Student: Which surface of the target does this minibinder cover?

The target is Escherichia coli YecH, an uncharacterized protein: MDSIHGHEVLNMMIESGEQYTHASLEAAIKARFGEQARFHTCSAEGMTAGELVAFLAAKGKFIPSKDGFSTDQSKICRH

The starting binder has 75 residues: SRLEELERSDDFLQRAIRRVLRSGNYVAAQLAMAERFKPYPDREIIAYLRRQIRRTRSPEVRRVLRRFVRFFQEP

Backbone model:
């Protein structure tokens, strides 16, 4: 299976409108893209779903709230 | 200076590089660096890594360090 860009996960979060934890986001990613899916960004490749969640958190892509976190269009790369 | 504080991390950086060279796992090393260097702006981390790139004589180490630079450059 081809590698999936991390933007697709951010788009999924926006489309769902849900608040996530690390665990629930990882589960949602696996349900949508497959348990064996691999992910990439401009600077990283070959990531599992759990690694991608940690990567996106480290890059400041999540907006915290009382019930977890979400994201929005402003967090998607503007190249 | 902050540059001097960052240079106290040379042992940490060398361990991260060795683990990448041994395993090929960049993401774990990149995330560990993000946590370790959390108080510093990305610009200063990049400057530190670029100095390490200039100091090394190993093309393999240089390649790893350039990948680390790209991680901090990614918006």
């Amino acid at each position: 299976m081809d590698s999936i860009h991390g933007h697709e996960v951010l788009n999924m979060m926006i489309e769902s409108g849900e608040q996530y934890t690390h665990a629930s986001l990882e589960a949602a990613i696996k349900a949508r893209f497959g348990e064996q899916a691999r992910f990439h960004t401009c600077s990283a490749e070959g990531m599992t779903a759990g690694e991608l969640v940690a990567f996106l958190a480290a890059k400041g892509k999540f907006i915290p709230s009382k019930d977890g976190f979400s994201t929005d269009q402003s967090k998607i790369c503007r190249h | 200076s902050r540059l001097e504080e960052l240079e106290r991390s040379d042992d940490f950086l060398q361990r991260a590089i060795r683990r990448v060279l041994r395993s090929g796992n960049y993401v774990a090393a990149q995330l560990a660096m993000a946590e370790r260097f959390k108080p510093y702006p990305d610009r200063e981390i990049i400057a530190y890594l670029r100095r390490q790139i200039r100091r090394t004589r190993s093309p393999e180490v240089r390649r790893v360090l350039r990948r680390f630079v790209r991680f901090f450059q990614e918006p």

Tutor: It covers target T41 through M47, a helix bearing A54, F55 and K59, and nearby K61. All structures and binding effects here are computed, with no experimental test. Each design modifies the best so far, the incumbent.

Student: Is S9N/R57S/Q73L a gain-of-affinity change?

Tutor: No, predicted affinity is about the same, so the starting binder stays. None of these positions steadily contacts the target, though binder R70 now meets target S43.

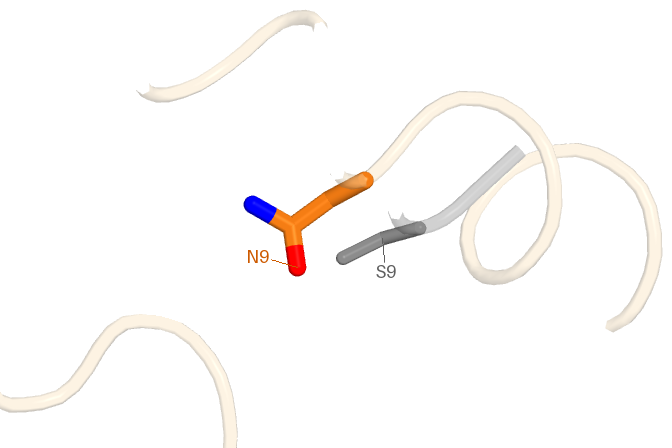
S9N, with no target residue close enough to draw; close-ups show old side chains gray, new ones orange and target residues blue. Dashes in these pictures mark polar contacts in a single prediction; the description keeps to bonds found in a majority of the models.

Student: Is N25R favourable for binding?

Tutor: Yes, it is predicted to be highly favourable and becomes the incumbent. The loop asparagine only grazes target E51. Arginine, longer and positive, forms a salt bridge with that carboxylate and hydrogen-bonds to the target's G46 backbone.

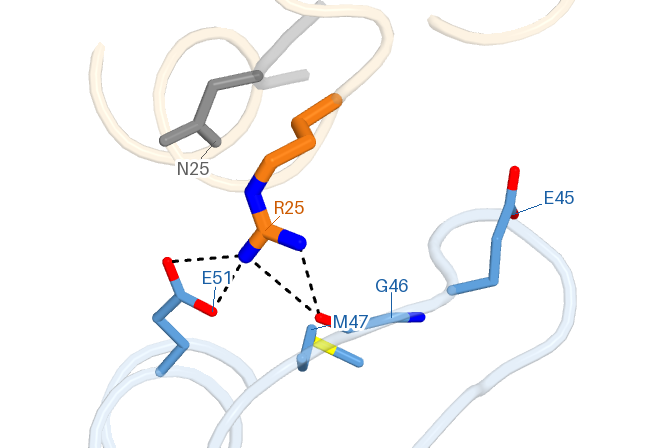
N25R beside target E45, G46, M47 and E51.

Student: Is Y26P/Q30M/R57S an upgrade over the incumbent?

Tutor: Yes, a predicted upgrade, and all three carry forward. In binder helix 2, position 26 loses a faint contact with target S43, while position 30 trades a hydrogen bond to the S43 backbone for light contact with S43 and A44. Binder position 57 remains uninvolved. These contacts don't explain the gain.

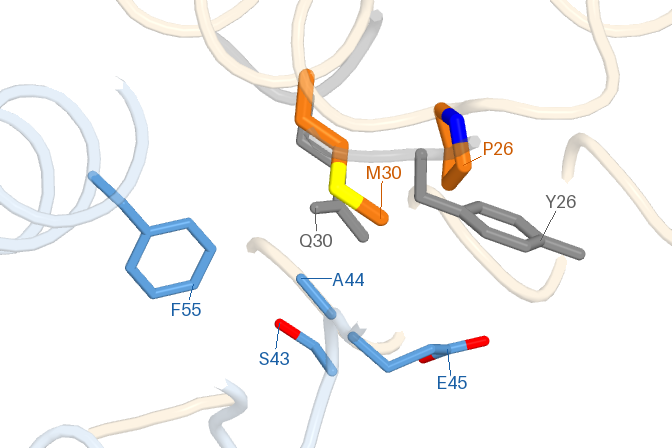
Q30M and Y26P near target S43, A44, E45 and F55.

Student: Is binding enhanced by R25N/P75F?

Tutor: No, modelled binding is greatly diminished, and no reliable pose emerges. The design removes the arginine that pairs with target E51 and the terminal proline resting on target C77; either loss could contribute.

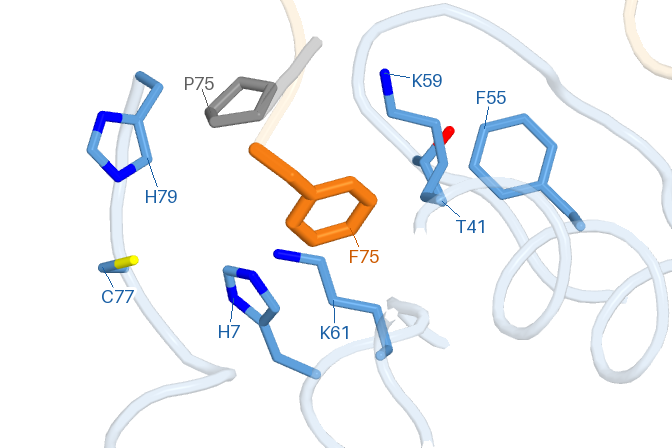
P75F with target residues including F55, K61 and C77.

Student: True or false: L31M/F71S/F72Q would favour binding.

Tutor: False; it is expected to disfavour binding strongly, and the binder's placement becomes uncertain. Binder L31 and F71 normally cover target A54, F55 and K59, while binder F72 brushes K59. Losing hydrophobic packing is a plausible cause, though no substitution is isolated.

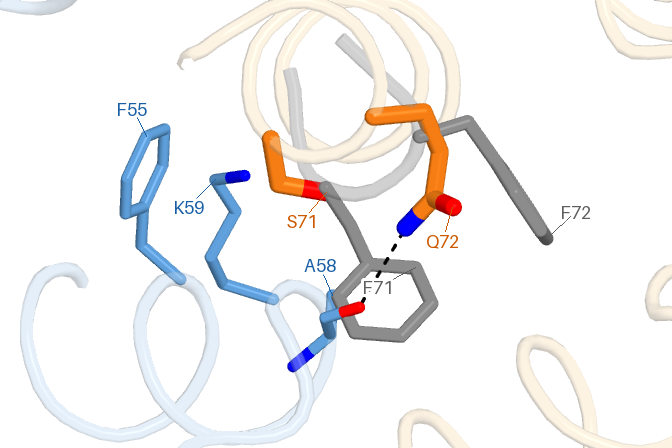
F71S and F72Q near target F55, A58 and K59, with the old binder overlaid on the new pose.

Student: Any binding benefit from E4R/A47L?

Tutor: Yes, a slight predicted benefit, making this the incumbent. These positions, in binder helices 1 and 3, have no steady target contact before or after, so the interface offers no explanation.

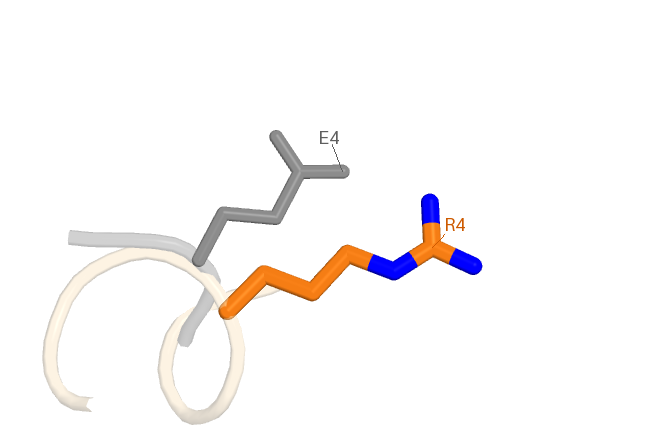
E4R, with no target residue within drawing range.

Student: Does M30Q/F71H/E74A gain affinity?

Tutor: No, computed affinity falls sharply, without a dependable pose. Binder M30 makes only light contacts, but F71 lies against target F55 and K59, and binder E74 hydrogen-bonds to target T41 and S43. Histidine is more polar than phenylalanine, and alanine cannot form side-chain hydrogen bonds, so both probably cost something.

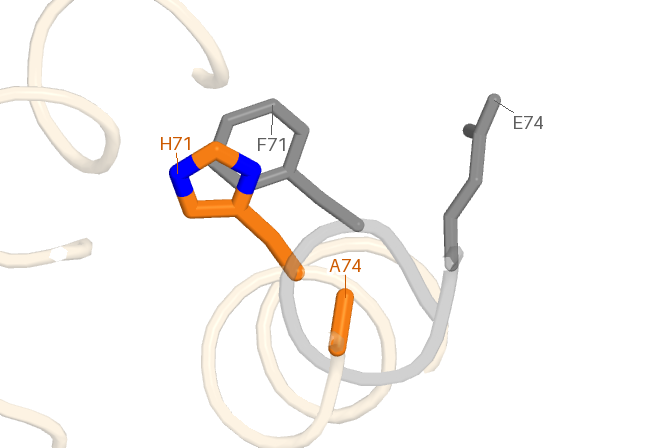
E74A and F71H, with the old binder overlaid on the new pose and no target residue close enough to draw.

Student: Would V27E/E74W be favourable?

Tutor: No, it is predicted to be very unfavourable, with no convincing bound arrangement. A charge replaces the valine touching target M47, and a bulky ring replaces the glutamate bonded to target T41 and S43. Either could be a mismatch.

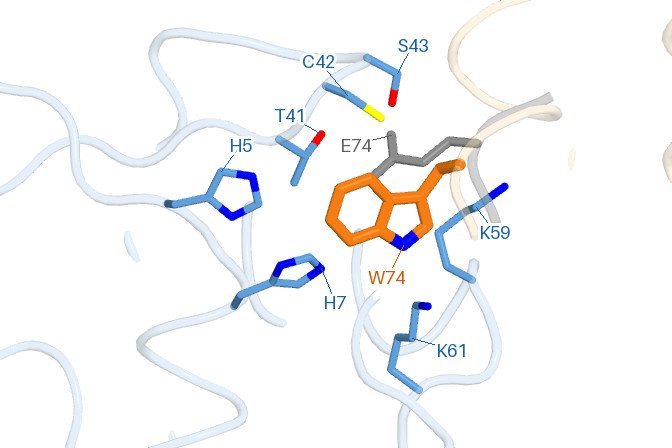
E74W with target residues including T41, C42, S43 and K59.

Student: Is P75Y an upgrade?

Tutor: No, a predicted downgrade. Proline rests on target C77 and H79. Tyrosine keeps the backbone bond to target K61 and reaches target S74, K75, C77 and R78. However, binder R67 loses its salt bridge to target E45, and binder L31 leaves target F55. The larger ring may shift the binder at those contacts' expense.

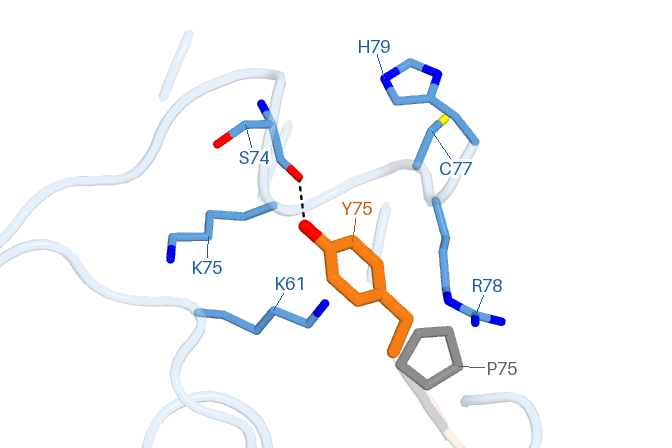
P75Y beside target K61, S74, K75, C77, R78 and H79.

Student: Does R67Y/E74Y enhance binding?

Tutor: No, computed binding is much diminished. In binder helix 4, position 67 loses the salt bridge to target E45. Binder Y74 touches target C42 and H79 but lacks glutamate's hydrogen bonds to T41 and S43. Aromatic packing seems a poor replacement for these polar links.

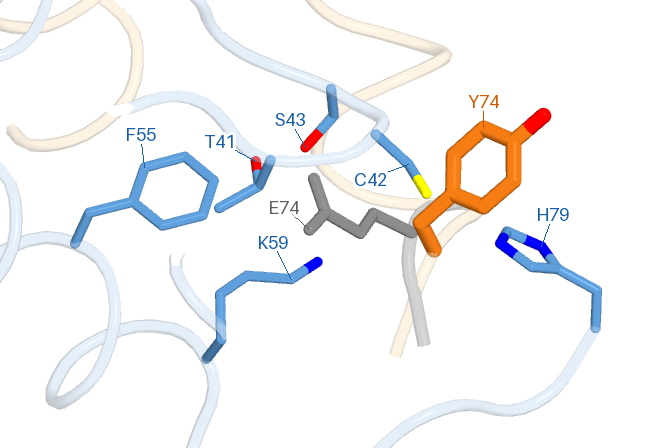
E74Y with target residues including T41, C42, S43 and H79.

Student: True or false: P39A/E44D/L47R would favour binding.

Tutor: False; predicted binding is essentially unaffected. These binder loop and helix 3 positions sit outside the interface, although some packing on target F55 and S43 lapses elsewhere.

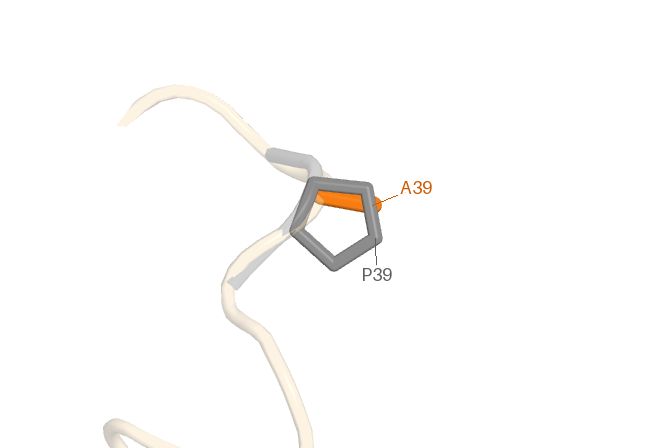
P39A, with no target residue near enough to show.

Student: Any benefit from R25N/Y48F/P75Q?

Tutor: None; it is a predicted liability. Binder N25 cannot form the salt bridge to target E51, and binder Q75 keeps the backbone bond to target K61 but leaves C77 and H79. Those losses probably matter more than Y48F, which lies off the interface.

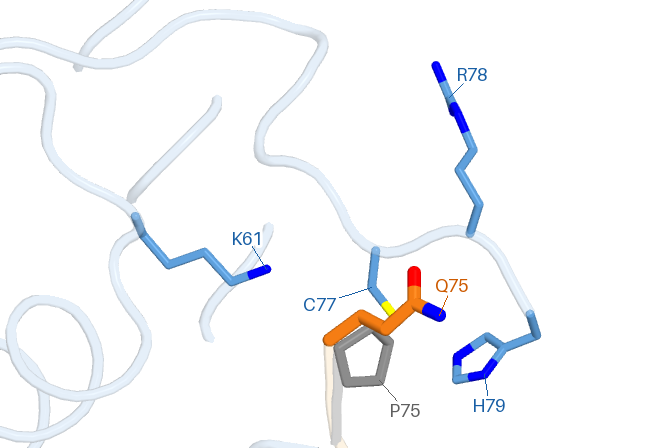
P75Q near target K61, C77, R78 and H79.

Student: Is R25N/P26Y a gain-of-affinity change?

Tutor: No, it reduces predicted affinity. Neither residue at binder position 26 holds a target contact here, so the missing salt bridge to target E51 is the likelier cause.

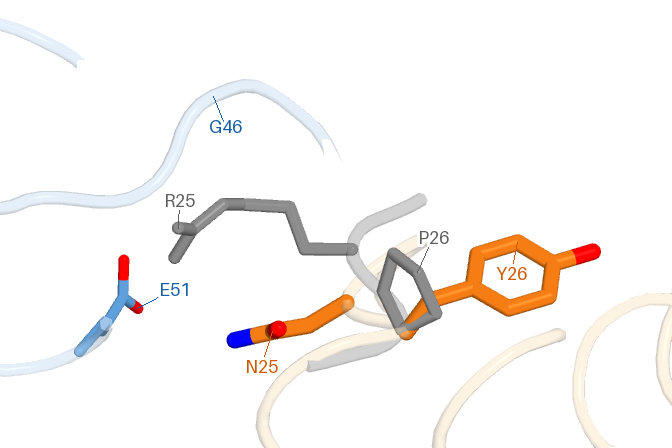
R25N and P26Y near target G46 and E51.

Student: Is R67H/F72W/E74W favourable?

Tutor: No, it is modelled as strongly unfavourable. Binder H67 loses the pairing with target E45, and binder W74 retains contact with target C42 and K59 but drops the bonds to T41 and S43. Binder position 72 still just skims K59. Lost polar links again seem responsible.

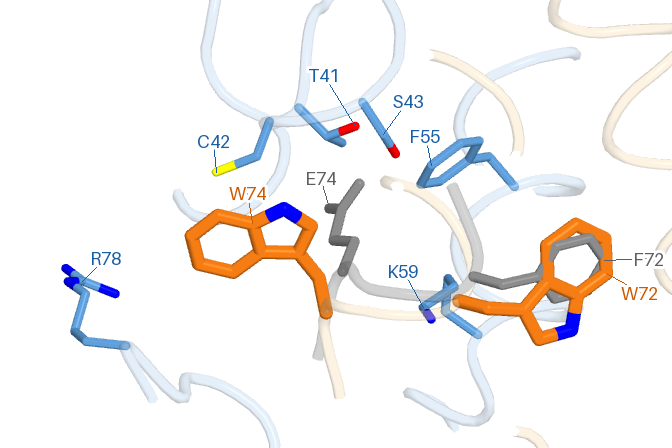
E74W and F72W with target residues including C42, S43 and K59.

Student: Is I45V an upgrade?

Tutor: No, a predicted sideways move. It shortens a binder helix 3 side chain that makes no lasting target contact in either form.

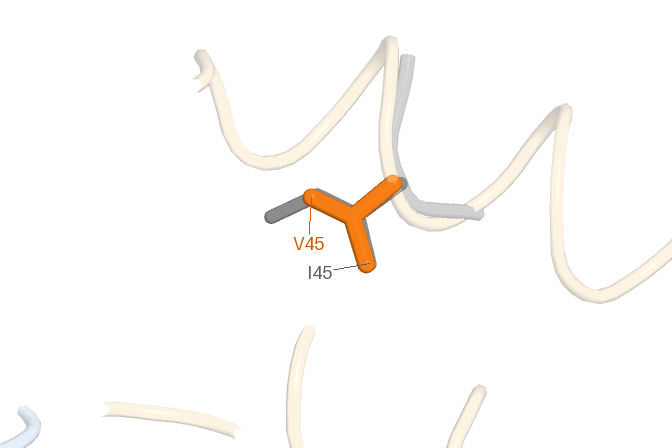
I45V, with no target residue in drawing range.

Student: Is binding enhanced by A34K/R70M?

Tutor: No, modelled binding is essentially unaltered. Binder position 34 only grazes target A58 either way. Binder M70 settles against target S43, which arginine merely brushes, but packing lost by binder L31 and E74 may offset that.

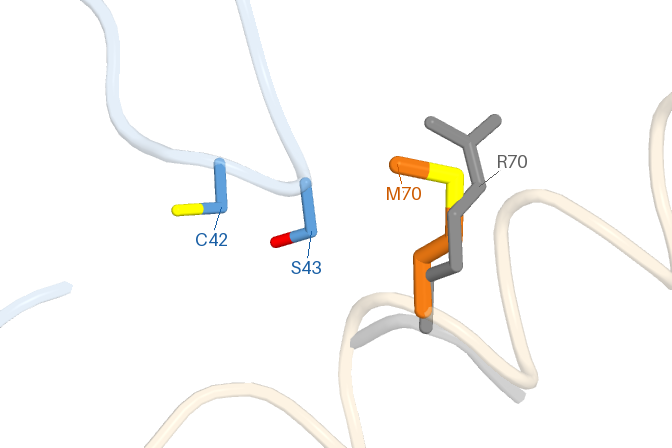
R70M beside target C42 and S43.

Student: True or false: R25N/M30Q/P75F would favour binding.

Tutor: False; it is expected to disfavour binding heavily. Binder Q30 hydrogen-bonds to target S43, and binder F75 leaves target C77 and H79 for a largely hydrophobic patch including L10, F55 and L56. Yet the salt bridge to target E51 disappears, and binder L31 and E74 lose packing. The new contacts apparently cannot compensate.

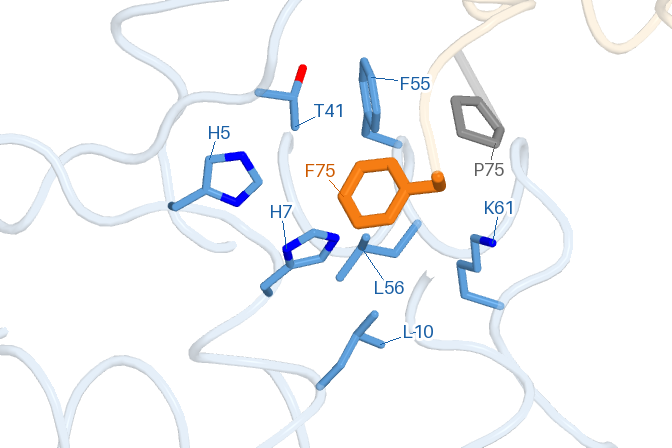
P75F among target residues including H7, L10, F55 and L56.

Student: Any binding benefit from P39K?

Tutor: No predicted benefit, and no harm. Neither proline nor lysine in this binder loop engages the target steadily, and the incumbent stays.

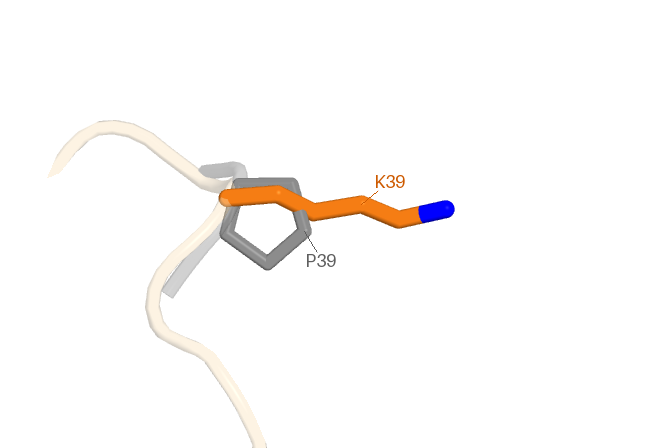
P39K, with no target residue close enough to appear.

Student: Which design is best overall?

Tutor: The one carrying E4R/N25R/Y26P/Q30M/A47L/R57S. It is predicted to bind far better than the start, with a confidently modelled interface.

Its sequence is: SRLRELERSDDFLQRAIRRVLRSGRPVAAMLAMAERFKPYPDREIILYLRRQIRRTSSPEVRRVLRRFVRFFQEP

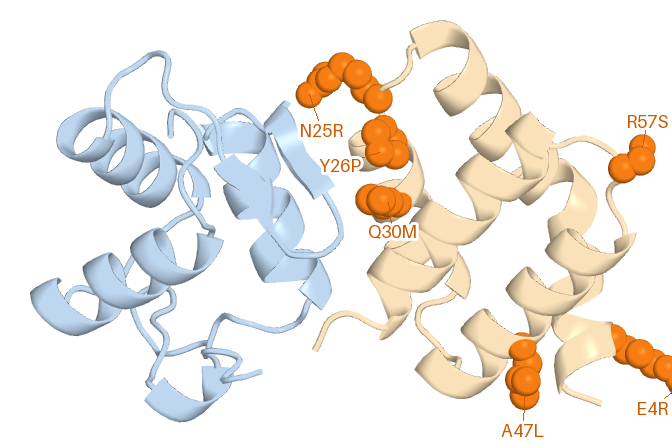
The final complex, with the target pale blue, the binder pale orange and side chains that differ from the start as orange spheres.

Student: What does this target want from a binder?

Tutor: The predictions favour arginine at binder position 25, facing target E51; that is the clearest single gain. Evidence from combined substitutions supports another arginine at 67 for target E45, hydrophobic binder V27, L31 and F71 over target M47, A54 and F55, and glutamate at binder position 74 to hydrogen-bond with target T41 and S43. At binder position 75, they favour compact proline against target C77 and H79.

They argue against removing the salt bridges, making the hydrophobic contacts polar, or placing aromatic rings at binder positions 74 and 75, even when a ring touches more of the target.